# Side-chain replacements in a minibinder for a bacterial nucleotide modification associated domain-containing protein

Target, a bacterial nucleotide modification associated domain-containing protein: MNRSNTDFHKAVLDSMHEIYIKKNADYGNSFEDQFREYGILSSIIRLDDKMKRLKQLSVNEAKVKDESIADTLLDLANYAVMTVMALEKHQKLE

Starting binder: SPREELQQFYDALRDTRASLTAFVDELAAAVDAEERAHPGDVPPAIRKQRKDVDLAREVLALMRALLDEIKAILDQ

All structures and binding outcomes described here were computed, and none was measured.

## Round 1: I70L

Ile70, on the binder's second helix, grazed the target's Val84. Its replacement with leucine likely favored complex formation, and the variant became the running best. Leu70 lightly brushed the target's Leu93 instead. Leucine generally suits a helix better than the β-branched isoleucine, which may have helped, but such faint contacts did not explain the gain.

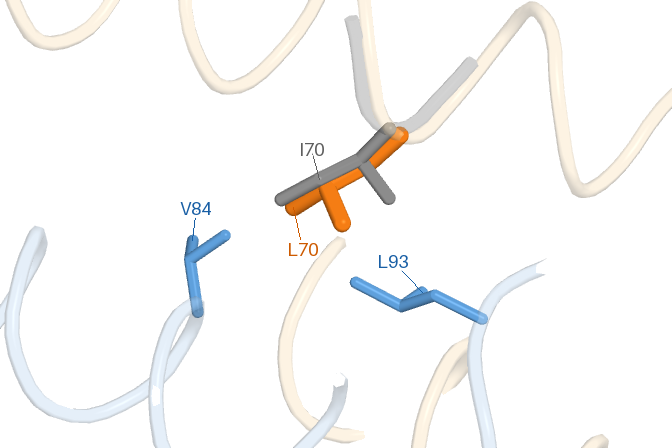
I70L beside the target's Val84 and Leu93, with the old side chain gray, the new one orange and target residues blue. In every panel, a dashed line is a polar contact in that particular model; the description keeps to bonds found in a majority of the models.

## Round 2: E5S and L66F

The binder's Glu5, on the first helix, lay against the target's Ile40, while Leu66, on the second, rested on the target's Ala80, Val81 and Val84. The double variant's affinity probably sank far below that of the running best, and it was dropped. No reliable binding arrangement emerged. A rigid phenyl ring may have fitted poorly where leucine had sat, although the shortening at position 5 could also have contributed.

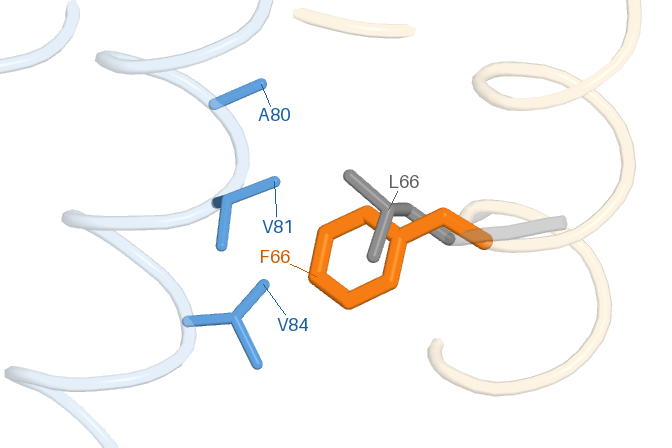
L66F overlaid on the earlier design's pose, with the target's Ala80, Val81 and Val84.

## Round 3: E58Q

Glu58, on the binder's second helix, touched the target's Phe8 and Val12 and formed a hydrogen bond with its His9. With E58Q, the binder likely ranked alongside the running best, which was retained. Gln58 kept these interactions and also leaned against His9. An amide can hydrogen-bond with similar reach, so the negative charge appeared dispensable.

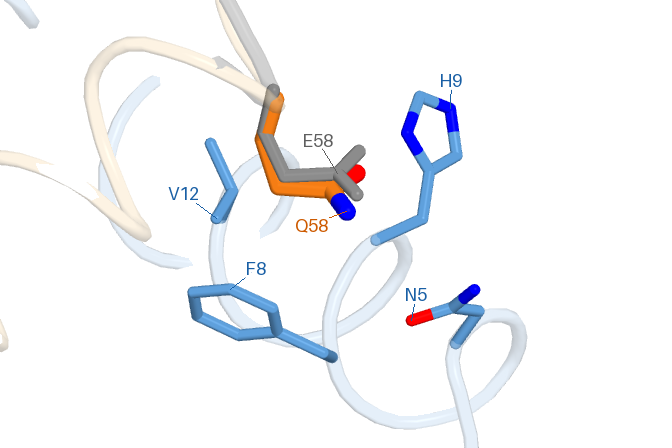
E58Q with the target's Asn5, Phe8, His9 and Val12.

## Round 4: K51G and I73K

Both replacements lay on the binder's second helix, where Lys51 had no persistent partner and Ile73 touched the target's Leu93. The pair was predicted to outperform the running best and was carried forward. Gly51 likewise made no lasting contact, whereas Lys73 formed a salt bridge with the target's Glu88. That charge pairing was the visible difference, but the gain could not be assigned to either replacement alone.

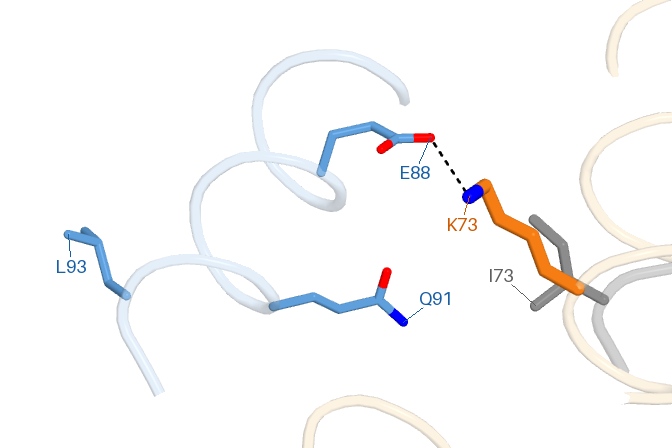
I73K with the target's Glu88, Gln91 and Leu93.

## Round 5: F9L

Phe9, on the binder's first helix, nestled among the target's Ile40, Leu47, Thr83 and Leu87. Against the running best, F9L was predicted to leave a poorer binder, so phenylalanine stayed. Leu9 kept Thr83 and Leu87 and picked up Val84, but no longer reached Ile40 or Leu47. Elsewhere, the binder's Leu13 met the target's Ala80, while its Leu20 left the target's Leu73. Leucine was probably too small to span this broad, largely nonpolar site.

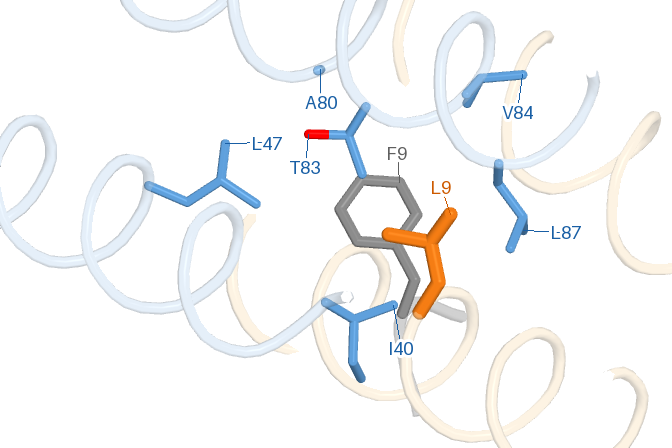
F9L among the target's Ile40, Leu47, Ala80, Thr83, Val84 and Leu87.

## Round 6: L6F

Leu6, early in the binder's first helix, only skimmed the target's Leu87. With L6F, the binder was expected to hold the target about as strongly as the running best, and the replacement was not kept. Phe6 settled against the target's Leu87 and Gln91, and the binder's Leu66 and Leu70 both gained contact with the target's Val84. The ring probably lay at the rim, where extra contact counted for little.

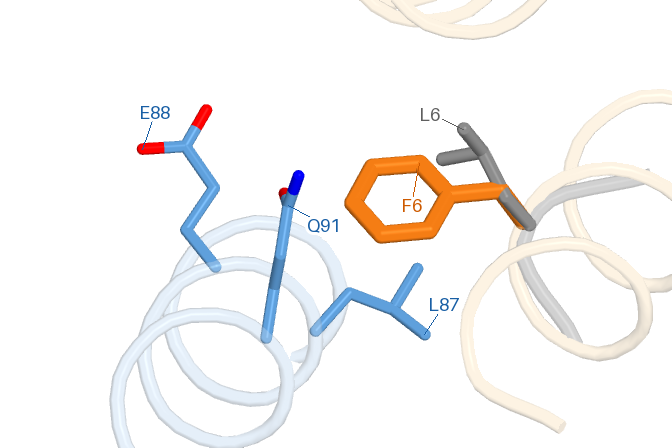
L6F with the target's Leu87, Glu88 and Gln91.

## Round 7: L66D and K73I

In the running best, the binder's Leu66 covered the target's Ala80 and Val81, and its Lys73 paired with the target's Glu88. Together, the replacements likely disfavored complex formation severely, and both were discarded. The variant could not be placed on the target with confidence. Earlier designs had accommodated Ile73, making Asp66 the stronger suspect: burying a carboxylate against nonpolar side chains costs hydration and offers no compensating partner.

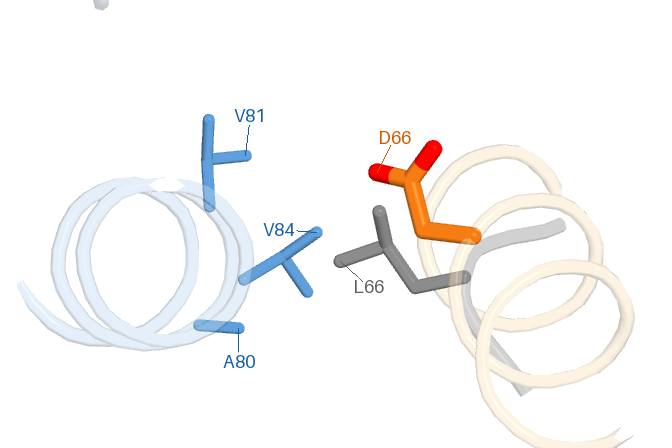
L66D superimposed on the earlier design's pose, with the target's Ala80, Val81 and Val84.

## Round 8: K73H

This round changed only the binder's Lys73, the salt-bridge partner of the target's Glu88. The K73H variant's affinity probably stayed level with the running best, and lysine was retained. His73 gave up the salt bridge and lay against the target's Leu93, as isoleucine once had. The charge pair therefore seemed inessential, which cautioned against crediting it with the gain in round 4.

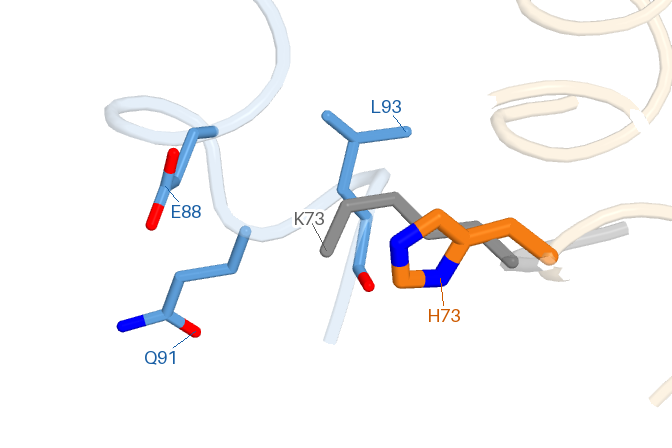
K73H with the target's Glu88, Gln91 and Leu93.

## Round 9: F23E and D52W

Phe23, on the binder's first helix, lay across the target's Met51, Leu54 and Ser58, while Asp52, on the second, touched the target's Ile69. With both replacements, the binder likely ranked far below the running best, and neither was adopted. Its position on the target became uncertain. Putting a charge on the mostly nonpolar patch beneath Phe23 was a plausible cause, though the bulk of Trp52 could not be excluded.

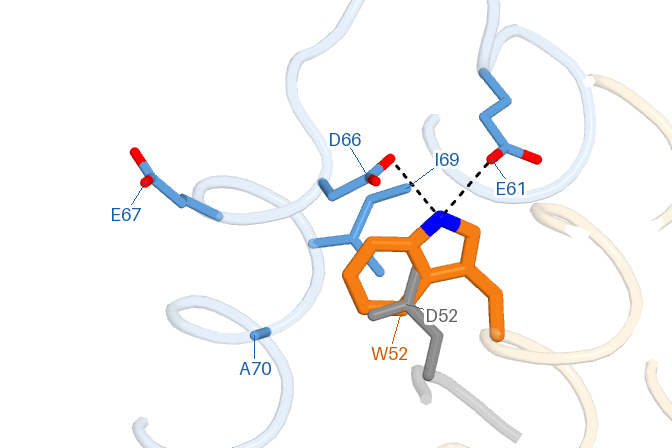
D52W near the target's Glu61, Asp66, Glu67, Ile69 and Ala70.

## Round 10: L20W

Leu20, on the binder's first helix, contacted the target's Met51 and Leu73. L20W was predicted to underperform the running best and was set aside. Trp20 touched the target's Leu54, Leu57, Ile69, Thr72, Leu73 and Leu76, but the binder shifted. Its Phe9 gained the target's Ser43 and Ala80, and its Leu13 reached Leu47. Meanwhile, the binder's Gln8, Phe9 and Phe23 lost the target's Ile40, Leu87 and Met51, respectively. The large ring seemed to make room for itself at the expense of the wider fit.

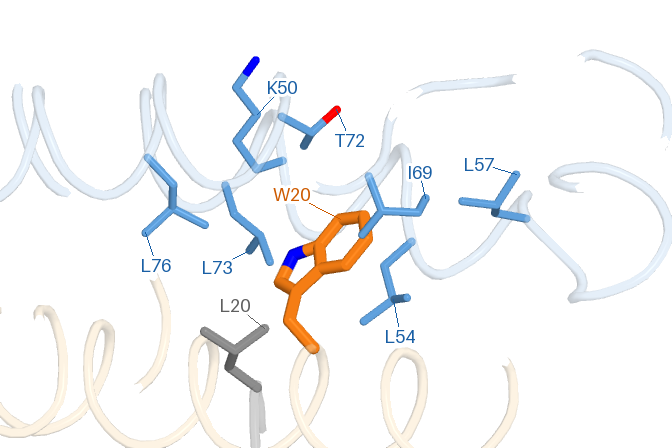
L20W among the target's Lys50, Leu54, Leu57, Ile69, Thr72, Leu73 and Leu76.

## Round 11: P2A

Pro2, at the start of the binder's first helix, rested on the target's Gln91 and Glu94. Against the running best, P2A was predicted to leave binding essentially unchanged, and proline stayed. Ala2 made only glancing contact with the same residues, suggesting that this polar edge of the target contributed little.

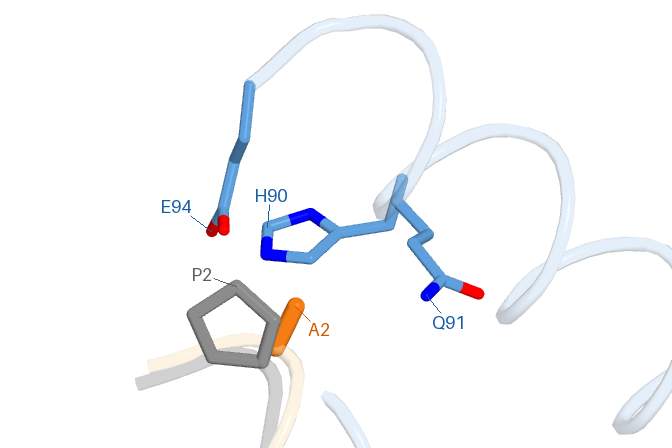
P2A with the target's His90, Gln91 and Glu94.

## Round 12: D54L and V59I

On the binder's second helix, Asp54 touched the target's Phe8, and Val59 sat against its Leu73 and Ala77. With both replaced, the binder was expected to bind about as strongly as the running best, which remained in place. Leu54 and Ile59 kept the same partners, and the binder's Leu66 regained the target's Val84. The added nonpolar bulk apparently fitted without filling any important gap, although opposing effects could have cancelled.

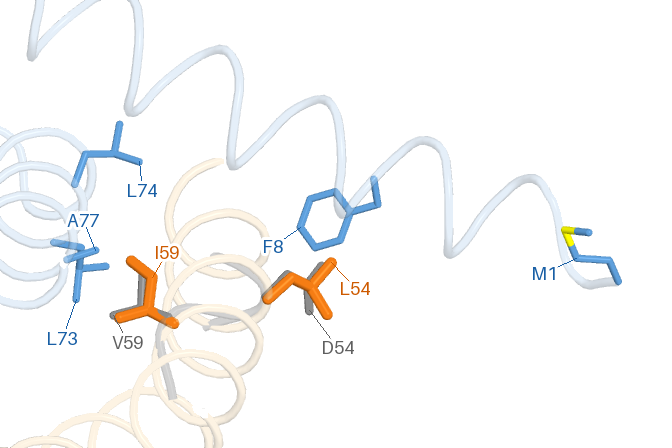
V59I and D54L with the target's Met1, Phe8, Leu73, Leu74 and Ala77.

## Round 13: F9Q

This round returned to the binder's Phe9, seated among the target's Ile40, Leu47, Thr83 and Leu87. F9Q likely disfavored complex formation strongly and was rejected. No dependable model of the complex resulted. Leucine here had sacrificed size while remaining nonpolar, whereas glutamine sacrificed both properties. The steeper predicted loss suggested that the site needed a large hydrophobic group.

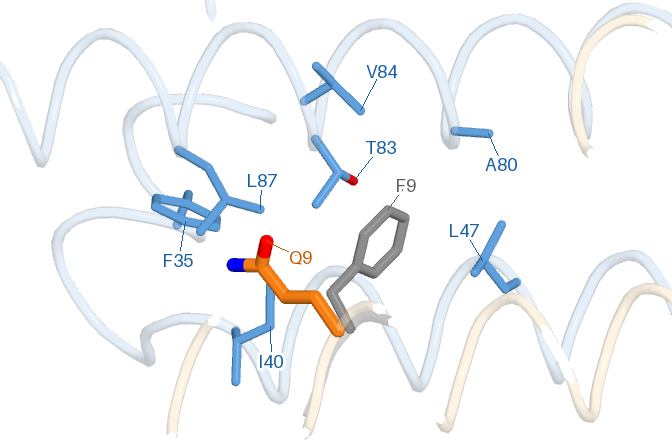
F9Q laid onto the earlier design's pose, with the target's Phe35, Ile40, Leu47, Ala80, Thr83, Val84 and Leu87.

## Round 14: Q8M

Gln8, on the binder's first helix, leaned on the target's Ile40. The Q8M variant's affinity probably remained close to that of the running best, so glutamine was kept. Met8 extended the contact to the target's Ile44. Methionine suited both isoleucines chemically, but the position may have been too exposed to reward it.

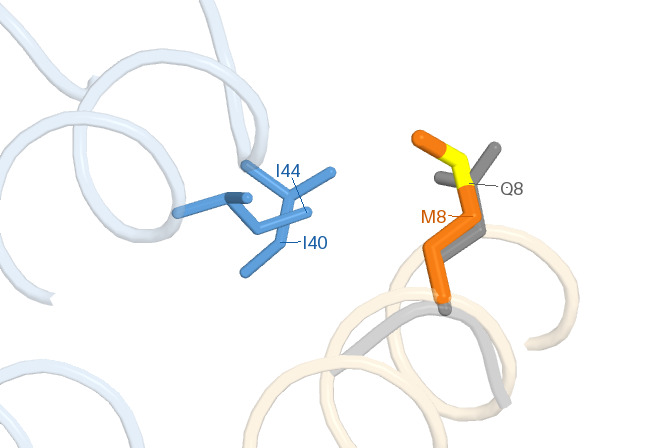
Q8M with the target's Ile40 and Ile44.

## Round 15: P2H and D52F

The binder's Pro2 adjoined the target's Gln91 and Glu94, and its Asp52 met the target's Ile69. With P2H and D52F, the binder likely ranked level with the running best, and neither was carried forward. His2 touched the target's Leu87 and Gln91, while Phe52 spread over Ile69, Ala70 and Leu73. The binder's Glu5 gained a hydrogen bond to the target's His90, and its Leu6 and Thr16 met the target's Leu87 and Met51, respectively. These additions did not explain the flat result. Tolerance of a ring at position 52 did, however, cast more suspicion on F23E in round 9.

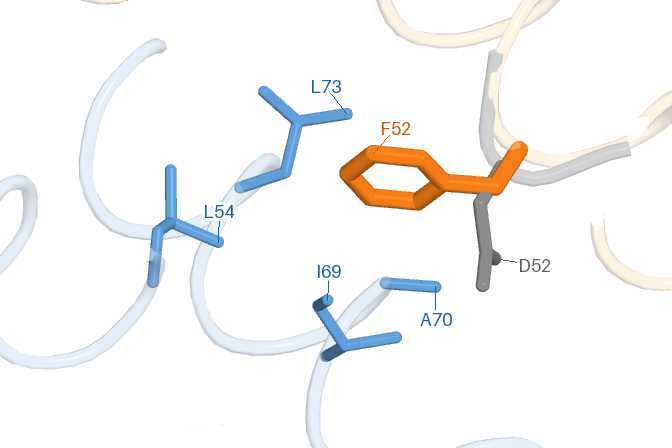
D52F with the target's Leu54, Ile69, Ala70 and Leu73.

## Round 16: A12L and L20F

On the binder's first helix, Ala12 faced the target's Ile44, and Leu20 touched its Met51 and Leu73. The pair was predicted to fall far short of the running best and was dropped. Leu12 added the target's Leu47, while Phe20 contacted Leu54, Ile69, Thr72, Leu73 and Leu76. The binder's Thr16, Phe23 and Leu27 gained the target's Met51, Leu57 and Val59, respectively, but its Gln8, Phe23 and Leu55 lost Ile40, Met51 and Leu73. The losses at Gln8 and Phe23 echoed L20W, suggesting that a ring at position 20 disturbed the fit. Leu12 may have added to the crowding.

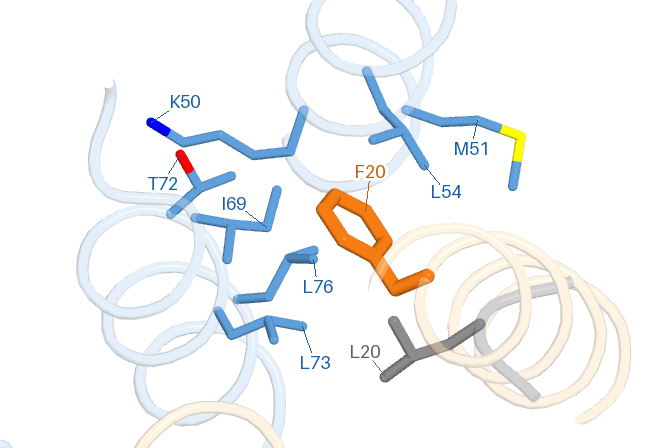
L20F among the target's Lys50, Met51, Leu54, Ile69, Thr72, Leu73 and Leu76.

## Round 17: E5I and L62A

The binder's Glu5 lay against the target's Ile40, and Leu62, on the second helix, bridged the target's Met16 and Ala77. Against the running best, these replacements were predicted to leave a much poorer binder, and they were not kept. Ile5 merely brushed the target's Ile40 and Leu87, and Ala62 had no lasting partner. The binder shifted, with its Phe9, Phe23 and Val59 losing the target's Leu47, Met51 and Leu73, respectively. Shortening Leu62 probably removed a central support, though its effect was not separated from that of E5I.

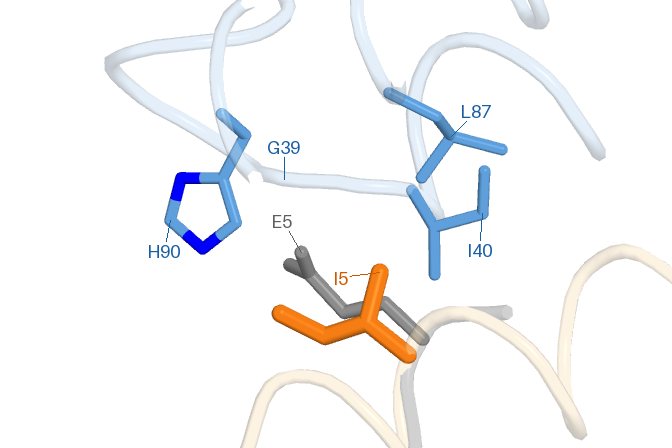
E5I with the target's Gly39, Ile40, Leu87 and His90.

## What the target wants from a binder

The best design overall came from round 4 and carried K51G, I70L and I73K. It was predicted to bind far better than the starting design, with a confidently modelled interface.

Final binder: SPREELQQFYDALRDTRASLTAFVDELAAAVDAEERAHPGDVPPAIRKQRGDVDLAREVLALMRALLDELKAKLDQ

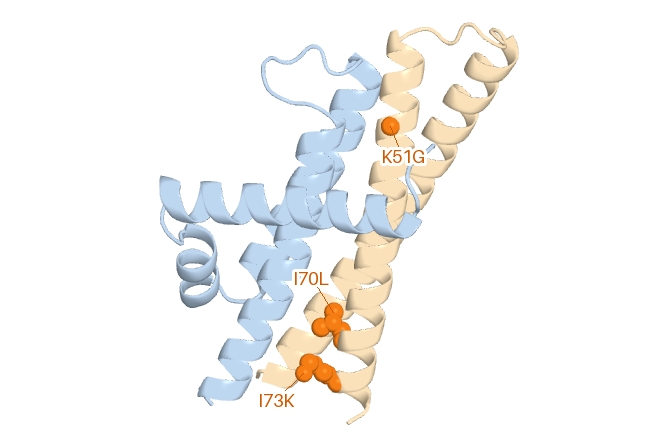
The final complex, with the target pale blue, the binder pale orange and side chains differing from the start shown as orange spheres.

The predictions favored two helices laying well-sized nonpolar side chains along the target's hydrophobic face. The clearest preferences were a large hydrophobic ring at binder position 9, spanning the target's Ile40, Leu47, Thr83 and Leu87, and leucine rather than a ring at position 20, against Met51 and Leu73. Paired replacements suggested, less firmly, keeping the binder's Phe23 on the target's Met51 and Leu54, Leu62 on Met16 and Ala77, and Leu66 on Ala80 and Val81. The binder's Leu55 and Val59 completed this surface, though Leu55 was never varied.

Around that core, the predictions favored leucine at binder position 70 and Gly51 together with Lys73 or His73. Glutamate and glutamine served equally at position 58, beside the target's His9. Positions 2, 6, 8, 52 and 54 accepted other side chains without predicted benefit, while both variants that altered Glu5 fared badly, though each carried a second replacement. Above all, the predictions argued against putting polar or charged groups in the core, shrinking its side chains, or enlarging them to win local contacts at the cost of the fit elsewhere.